The target is the putative HTH-type transcriptional regulator YybR from Corynebacterium: MASAENHTNGTCPIAASLELLGEKWTLLILRDLYLGHTKFNEIEHSLGCPRNLLSTRLRKLTEAGILTKEEYKEQGSRTRAAYALTPKGHDLAPILEALQNWGIKHVPGTQQNPPVPHPPAKG

The starting binder is a 117-residue nanobody: EVQLVESGGGLVQPGRSLTLSCAASGFDFSTSTMGWYRQAPGKQRELVAAILYDLTTYADSVKGRFTISRDNAKNSIYLQMNSLRPEDTALYYCAALEHTESVSVYWGQGTQVTVSS

A model of the two together, with the target as the first chain:
């Protein structure tokens, strides 16, 4: 008798995508990159992400072809790195938009609204 | 060829409002990150606001006062600047980020905003 479940090594597209995207910080890093924080220190400052995790996440995204890394020099400075989204990377932006919209609607305390988001129920 | 043309700058008094516009051409506008940067005399260029689809970000100094928007039918972005302060005085640049094989940032010529009495 078969001793194992008939668990084929299925390649569910969502499960496969989560191997790249499902770690803490990864989607927030992508959001910062989409919106112009392309340098390591900018992303670190924006998110408060631990430096070693940020480095690991950026390397993994680069190895997966989601980002490219470009080195440049600031005047009087050492070589620094900037990251850019590839076309593959840009295709993830609609996922972030959907996640944001879901969070605004369903997660209490997620306030992207202004201090007065709506008129009082009574006008 | 990528072209970014800003307009809407001017001299205004503190507390007043301005709207900046940037008309874009020469690239796939609807899928590109667009942004506004500014550079005050003697300072480095800084991000003011950026937009990709409905995702936006703002510099802390302008949150609640400035709003970025885009109109894909007109290939344009806008910056609504309310409650202007003297420290908002700067040359404002429209920018487009292109992510092909390397990082490229395209800049407009800039439009001057001056806030003073």
């Amino acid at each position: 008798m078969a001793s194992a479940e008939n668990h084929t090594n299925g390649t569910c597209p969502i499960a496969a995508s989560l191997e790249l995207l499902g770690e803490k910080w990864t989607l927030l890093i992508l959001r910062d990159l989409y919106l112009g924080h392309t340098k390591f220190n900018e992303i670190e400052h924006s998110l408060g992400c631990p430096r070693n995790l940020l480095s690991t996440r950026l390397r993994k995204l680069t190895e997966a072809g989601i980002l490219t890394k470009e080195e440049y020099k600031e005047q009087g400075s050492r070589t620094r790195a900037a990251y850019a989204l590839t076309p593959k990377g840009h295709d993830l932006a609609p996922i972030l938009e959907a996640l944001q919209n879901w969070g605004i609607k369903h997660v209490p305390g997620t306030q992207q609204n202004p201090p007065v988001p709506h008129p009082p129920a009574k006008g | 060829e990528v072209q970014l043309v800003e307009s809407g700058g001017g001299l205004v008094q503190p507390g007043r409002s301005l709207t900046l516009s940037c008309a874009a051409s020469g690239f796939d506008f609807s899928t590109s990150t667009m942004g506004w940067y500014r550079q005050a005399p003697g300072k480095q260029r800084e991000l003011v606001a950026a937009i990709l689809y409905d995702l936006t970000t703002y510099a802390d100094s302008v949150k609640g006062r400035f709003t970025i928007s885009r109109d894909n039918a007109k290939n344009s972005i806008y910056l609504q600047m309310n409650s202007l302060r003297p420290e908002d005085t700067a040359l404002y640049y429209c920018a487009a980020l292109e992510h092909t094989e390397s990082v490229s940032v395209y800049w407009g010529q800039g439009t001057q905003v001056t806030v003073s009495s």

The site combines helical surfaces around target Tyr34 and Leu35 and from His90 to Gln100 with a strand carrying Ala84 and Leu85. Of the nanobody's binding loops, CDR1 meets target Tyr34, CDR2 surrounds Leu35 and reaches Glu97, and CDR3 lies against the strand. Nanobody numbering is sequential and follows no antibody scheme. All structures and binding outcomes here come from computation, and none has been measured. Each design changes the current lead, the best nanobody so far, and is compared with it.

The first design pairs Thr56Ile with Thr57Gln in CDR2, where Thr56 hydrogen-bonds through its backbone to target Arg31 and Thr57 rests on target Leu35. Computed binding goes up, and both changes are kept. Ile56 retains the backbone bond and touches target Asn113, while Gln57 adds packing and a hydrogen bond with target His37. Glutamine's reach may help, though this pair cannot assign credit.

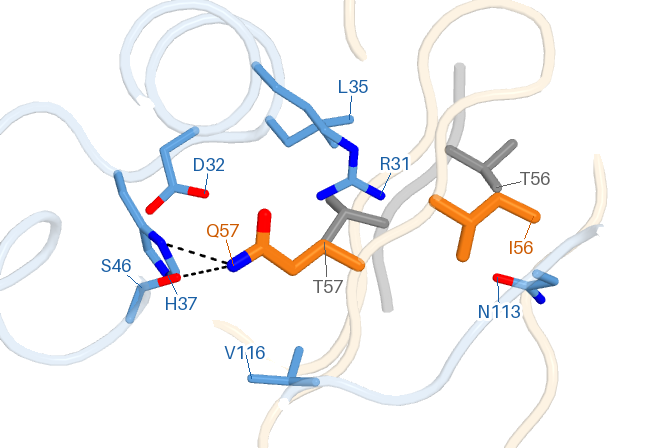
Thr56Ile and Thr57Gln near target Arg31, Leu35 and His37, with old side chains gray, new ones orange and target residues blue. Dashes in these pictures mark polar contacts in a single prediction; the text counts only contacts that most of the models share.

Gln57His replaces the glutamine that meets target Leu35 and His37. The predicted loss is large, with no reliable binding arrangement. A rigid ring may fit poorly where a flexible chain reached.

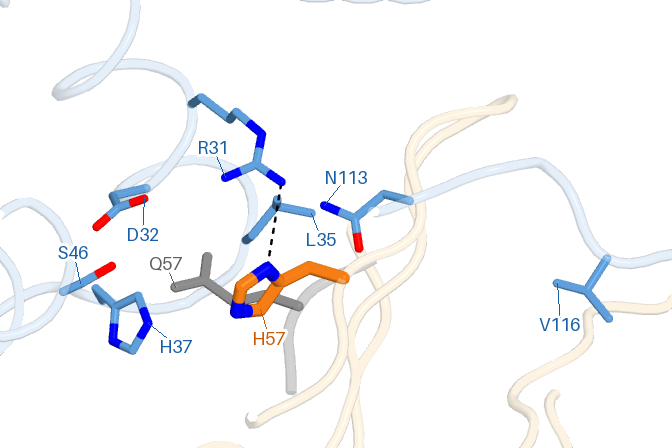
Gln57His beside target Leu35 and His37.

Ala50Gln and Leu55Pro alter CDR2 residues that both touch target Leu35, with Leu55 also reaching target Leu96 and Gln100. Computed binding goes down sharply, and the nanobody cannot be placed with confidence. Glutamine could crowd a tight space, or proline could distort the loop.

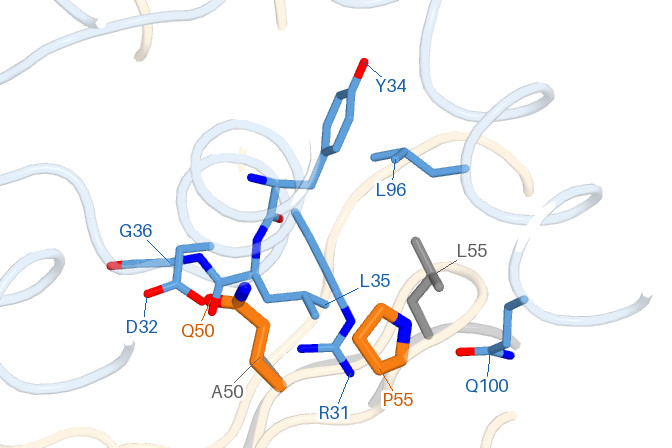
Ala50Gln and Leu55Pro laid onto the earlier design's pose, near target Leu35, Leu96 and Gln100.

In CDR3, His99Ser removes a ring lying against target Tyr34 and His90. The prediction is about level, so the current lead stays. Ser99 hydrogen-bonds to His90, while nanobody Glu101 loses its backbone bond to target Thr68, perhaps an even trade.

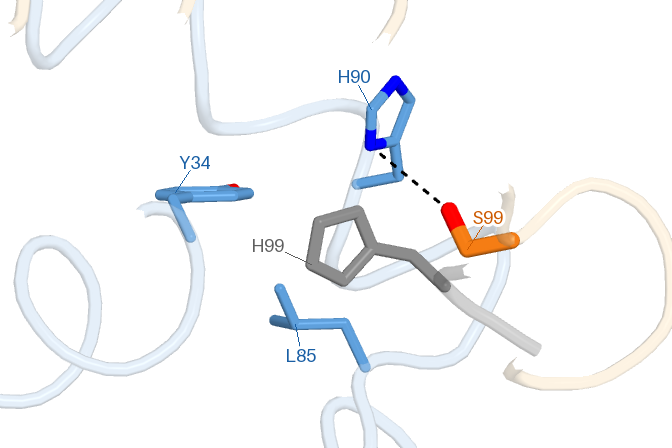
His99Ser with target Tyr34, Leu85 and His90.

Leu55Met changes the CDR2 leucine touching target Leu35, Leu96 and Gln100. It comes out ahead in the prediction and becomes the current lead. Met55 keeps Leu35 and Leu96 as partners, and nanobody Tyr53 gains contact with target Pro94. Unbranched methionine may settle more easily into this hydrophobic patch.

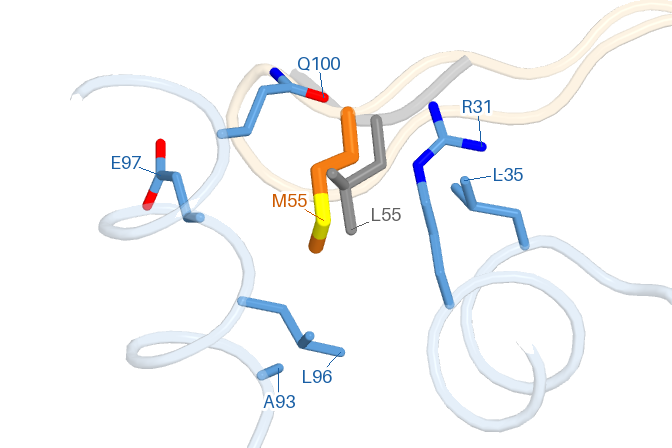
Leu55Met among target Leu35, Leu96 and Gln100.

Val103Tyr enlarges a CDR3 residue resting on target Ala84. Computed binding holds steady, and valine stays. Tyrosine also reaches target Thr38, but that extra contact brings no evident benefit.

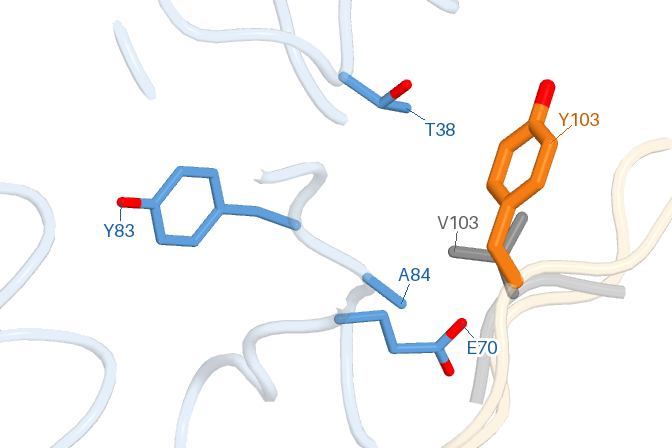
Val103Tyr near target Thr38 and Ala84.

Ile56Thr and Gln57Arg come next. Ile56 contacts target Arg31 and Asn113, and Gln57 contacts target Leu35 and His37. The prediction is roughly a tie, and neither change is kept. Thr56 adds a hydrogen bond to target Gln112, while Arg57 adds a salt bridge to target Asp32 and a hydrogen bond to Ser46. Nanobody Glu101 loses its bond to target Thr68. The cost of stripping water from polar groups may cancel the new interactions.

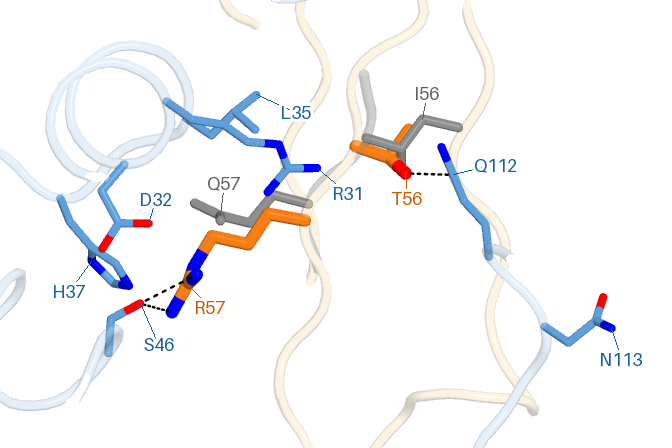
Ile56Thr and Gln57Arg with target Asp32, His37, Ser46 and Gln112.

Tyr58Glu replaces a CDR2 residue with no consistent target partner. There is no clear predicted gain or loss, so tyrosine remains. Glu58 hydrogen-bonds to target Asn113, possibly doing no better there than it would with water.

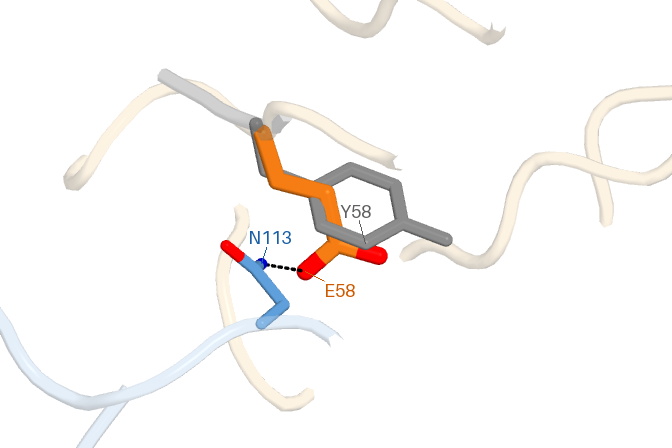
Tyr58Glu beside target Asn113.

His99Leu changes the CDR3 histidine, which in the current lead touches target Leu85 and His90. Computed binding goes up, and leucine is carried forward. Leu99 lies against target Tyr34, and the backbones of Leu99 and nanobody Glu101 hydrogen-bond to that of target Leu85. Nanobody Thr100 and Glu101 gain contact with target Pro87, while the bond to target Thr68 disappears. Leucine seems to help the whole loop settle along the strand.

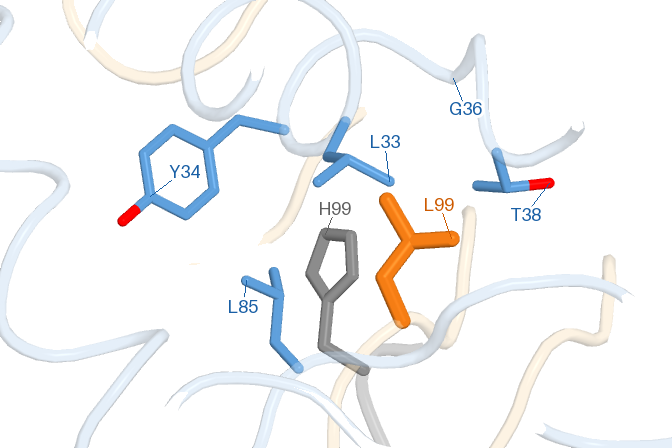
His99Leu near target Tyr34 and Leu85, with the old binder laid onto the new pose.

Gln57Arg now appears alone, at the contact with target Leu35 and His37. Computed binding is essentially unchanged, and glutamine stays. Arginine again pairs with target Asp32 and Ser46, but nearby target Arg31 may repel it. Since arginine ties with or without Ile56Thr, position 56 probably matters less than 57.

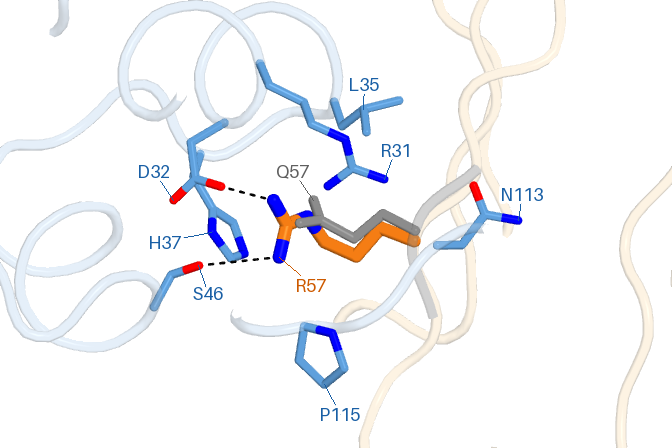
Gln57Arg among target Arg31, Asp32 and Ser46.

Thr33Tyr in CDR1 accompanies Tyr53Asn in CDR2. Thr33 hydrogen-bonds to the backbone of target Tyr34, and Tyr53 covers target Ala93, Pro94 and Glu97. This design comes out far behind in the prediction, without a dependable model of the complex. Crowding at 33, lost packing at 53, or both could be responsible.

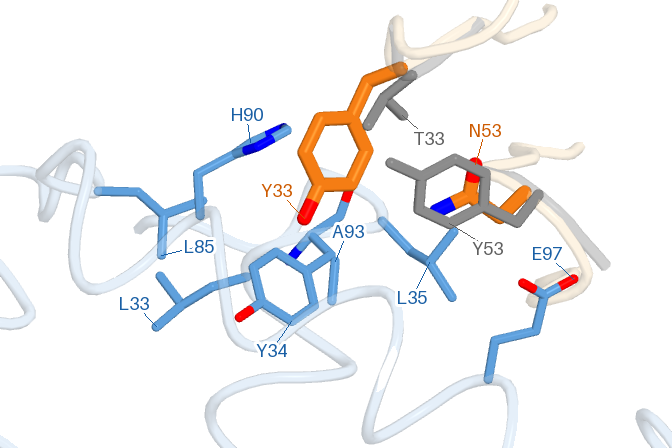
Thr33Tyr and Tyr53Asn laid onto the earlier design's pose, near target Tyr34, Ala93 and Glu97.

Met55Gln changes a side chain now nestled among target Leu35, Ala93, Leu96 and Glu97. A large predicted loss follows, leaving the nanobody's placement uncertain. Glutamine is similar in length but polar, which suggests that this patch needs hydrophobic character.

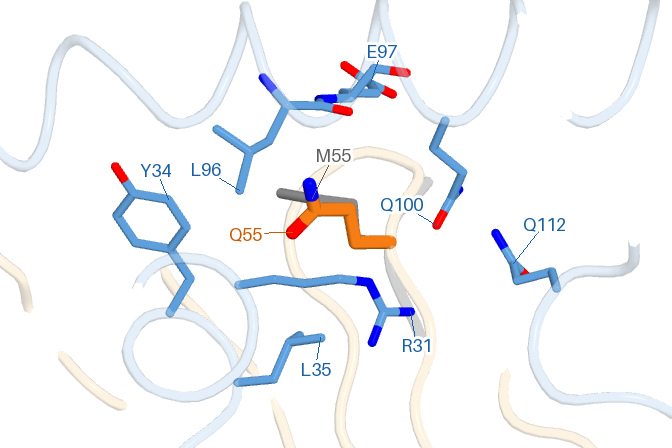
Met55Gln laid onto the earlier design's pose, near target Leu35, Leu96 and Glu97.

Tyr53Ile swaps out the ring covering target Ala93, Pro94 and Glu97. Computed binding goes down. Ile53 touches only Glu97, and nanobody Asp54 loses its backbone bond to that residue. A broad ring probably spans the helix better and steadies its neighbor.

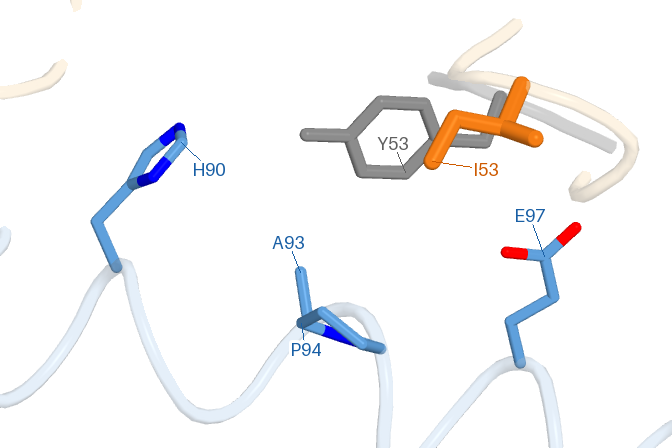
Tyr53Ile against target Ala93, Pro94 and Glu97.

Leu97Asn and Ser102Arg alter CDR3, where Leu97 grazes target Gly36 and Ser102 brushes target Glu70 and Ala84. The pair comes out behind in the prediction. Neither new residue engages the target firmly. Among other shifts, nanobody Leu99 trades its contact with target Tyr34 and backbone bond to Leu85 for packing against Leu85 and His90, so the harm may be indirect.

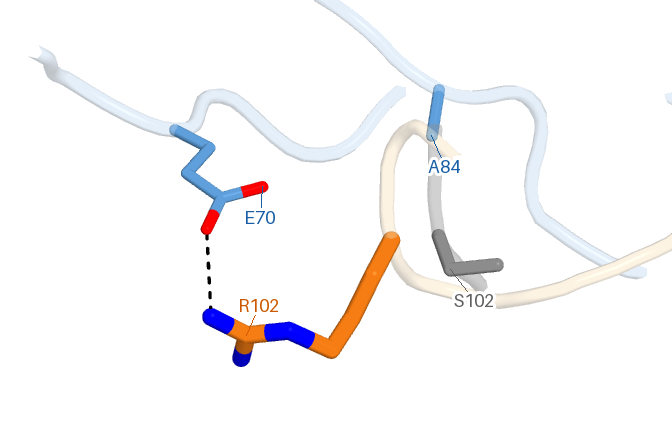
Ser102Arg near target Glu70 and Ala84.

Asp54Ser is combined with Thr100Ile. Asp54 makes backbone hydrogen bonds to target Glu97, Gln100 and Gln112, with its negative charge close to that of Glu97, and Thr100 touches target Pro87. The result is a predicted gain, and both changes enter the current lead. Ser54 bonds to Glu97 and Gln100 through both side chain and backbone, while Ile100 adds contact with target His90. Relieved repulsion, new hydrogen bonds and wider packing could all contribute.

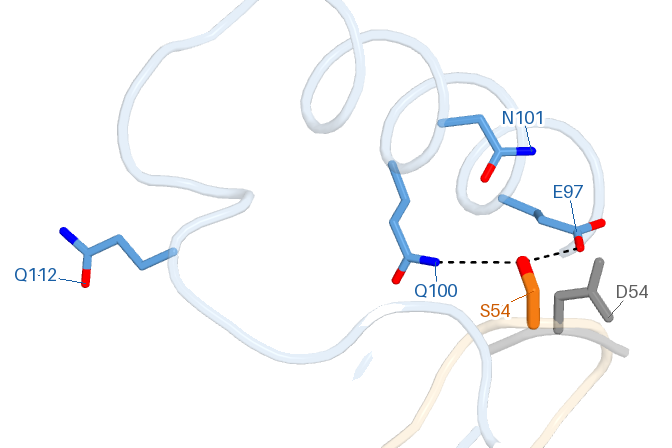
Asp54Ser with target Glu97 and Gln100.

Gln57Asn shortens the residue meeting target Leu35 and His37, while Glu101Pro replaces one that bonds to target Leu85 and touches Pro87. Computed binding goes down. Asn57 still hydrogen-bonds to His37 but no longer packs against it. Pro101 loses the Leu85 bond, plausibly because proline has no backbone NH. Either loss could matter.

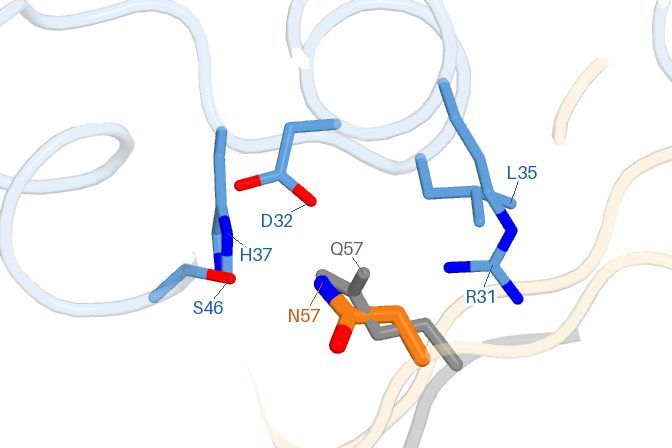
Gln57Asn beside target Leu35 and His37.

Ala50Leu and Ser102Trp add bulk where Ala50 meets target Leu35 and Ser102 skims target Glu70 and Ala84. The design shows a predicted loss. Both positions keep their partners, but nanobody Met55 loses target Ala93, and nanobody Glu101 loses target Pro87. The larger side chains may nudge the loops out of place.

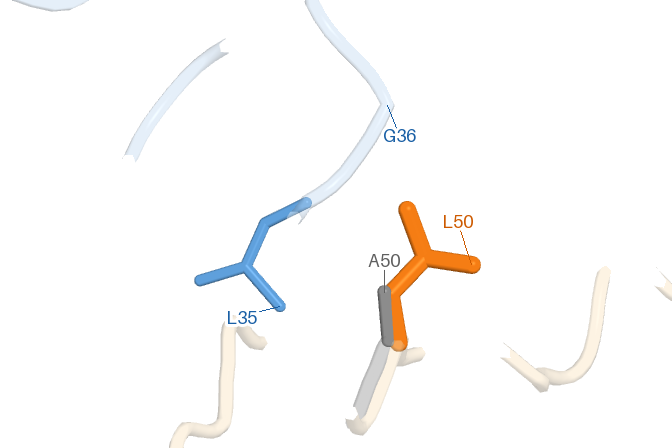
Ala50Leu near target Leu35 and Gly36.

Ile100Val trims the CDR3 side chain on target Pro87 and His90. The prediction hardly moves, and isoleucine stays. Valine keeps the same partners, so the extra carbon appears dispensable.

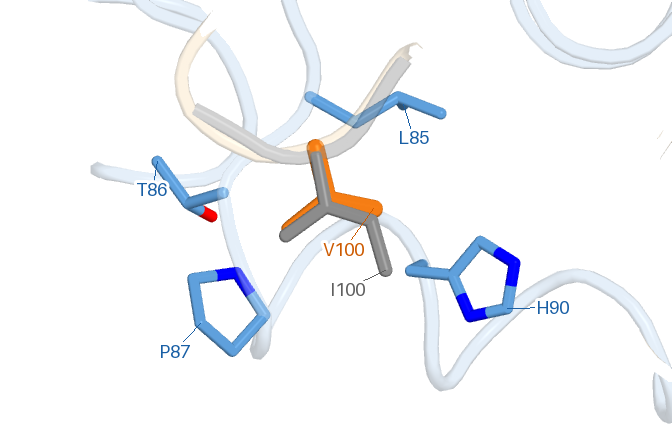
Ile100Val with target Pro87 and His90.

Thr33Ile is paired with Ile100Asn. Thr33 bonds to the backbone of target Tyr34 and touches Leu35, while Ile100 rests on target Pro87 and His90. Computed binding goes down steeply, and no trustworthy arrangement emerges. Removing the hydroxyl at 33 or making 100 polar could each explain it.

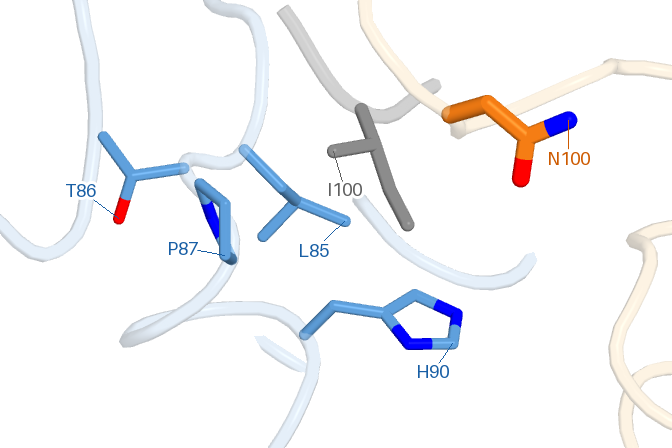
Ile100Asn laid onto the earlier design's pose, near target Pro87 and His90.

The best design carries Asp54Ser, Leu55Met, Thr56Ile, Thr57Gln, His99Leu and Thr100Ile. It comes out far ahead of the start in the prediction, with a confidently modelled interface.

Its sequence is: EVQLVESGGGLVQPGRSLTLSCAASGFDFSTSTMGWYRQAPGKQRELVAAILYSMIQYADSVKGRFTISRDNAKNSIYLQMNSLRPEDTALYYCAALELIESVSVYWGQGTQVTVSS

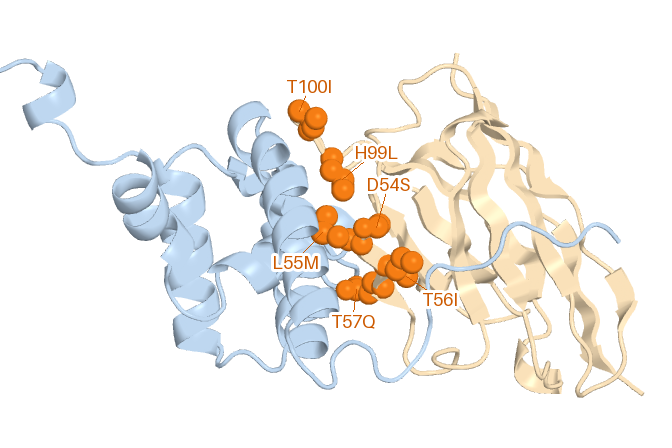
The whole final complex, with the target pale blue, the nanobody pale orange and side chains that differ from the start as orange spheres.

Against this target, the predictions favor a CDR2 that fits closely over the helices. That means an aromatic ring at nanobody position 53 for target Ala93 and Pro94, a flexible hydrophobic chain at 55 near target Leu96, and a long, flexible polar chain at 57 for target His37. In CDR3, they favor leucine at 99, with backbone bonds from 99 and 101 to target Leu85. With less certainty, because the evidence comes largely from paired changes, they also favor threonine at 33, a small residue at 50, a neutral hydrogen-bonding residue at 54, and isoleucine or valine at 100.

The predictions argue against glutamine at 55, histidine at 57 and isoleucine at 53, and suggest caution with proline at 55 or 101 and bulk at 33, 50 or 102. Extra contacts from 58 or 103, and even a salt bridge from 57, leave computed binding level, so preserving hydrophobic fit and backbone hydrogen bonds appears more useful than simply adding contacts.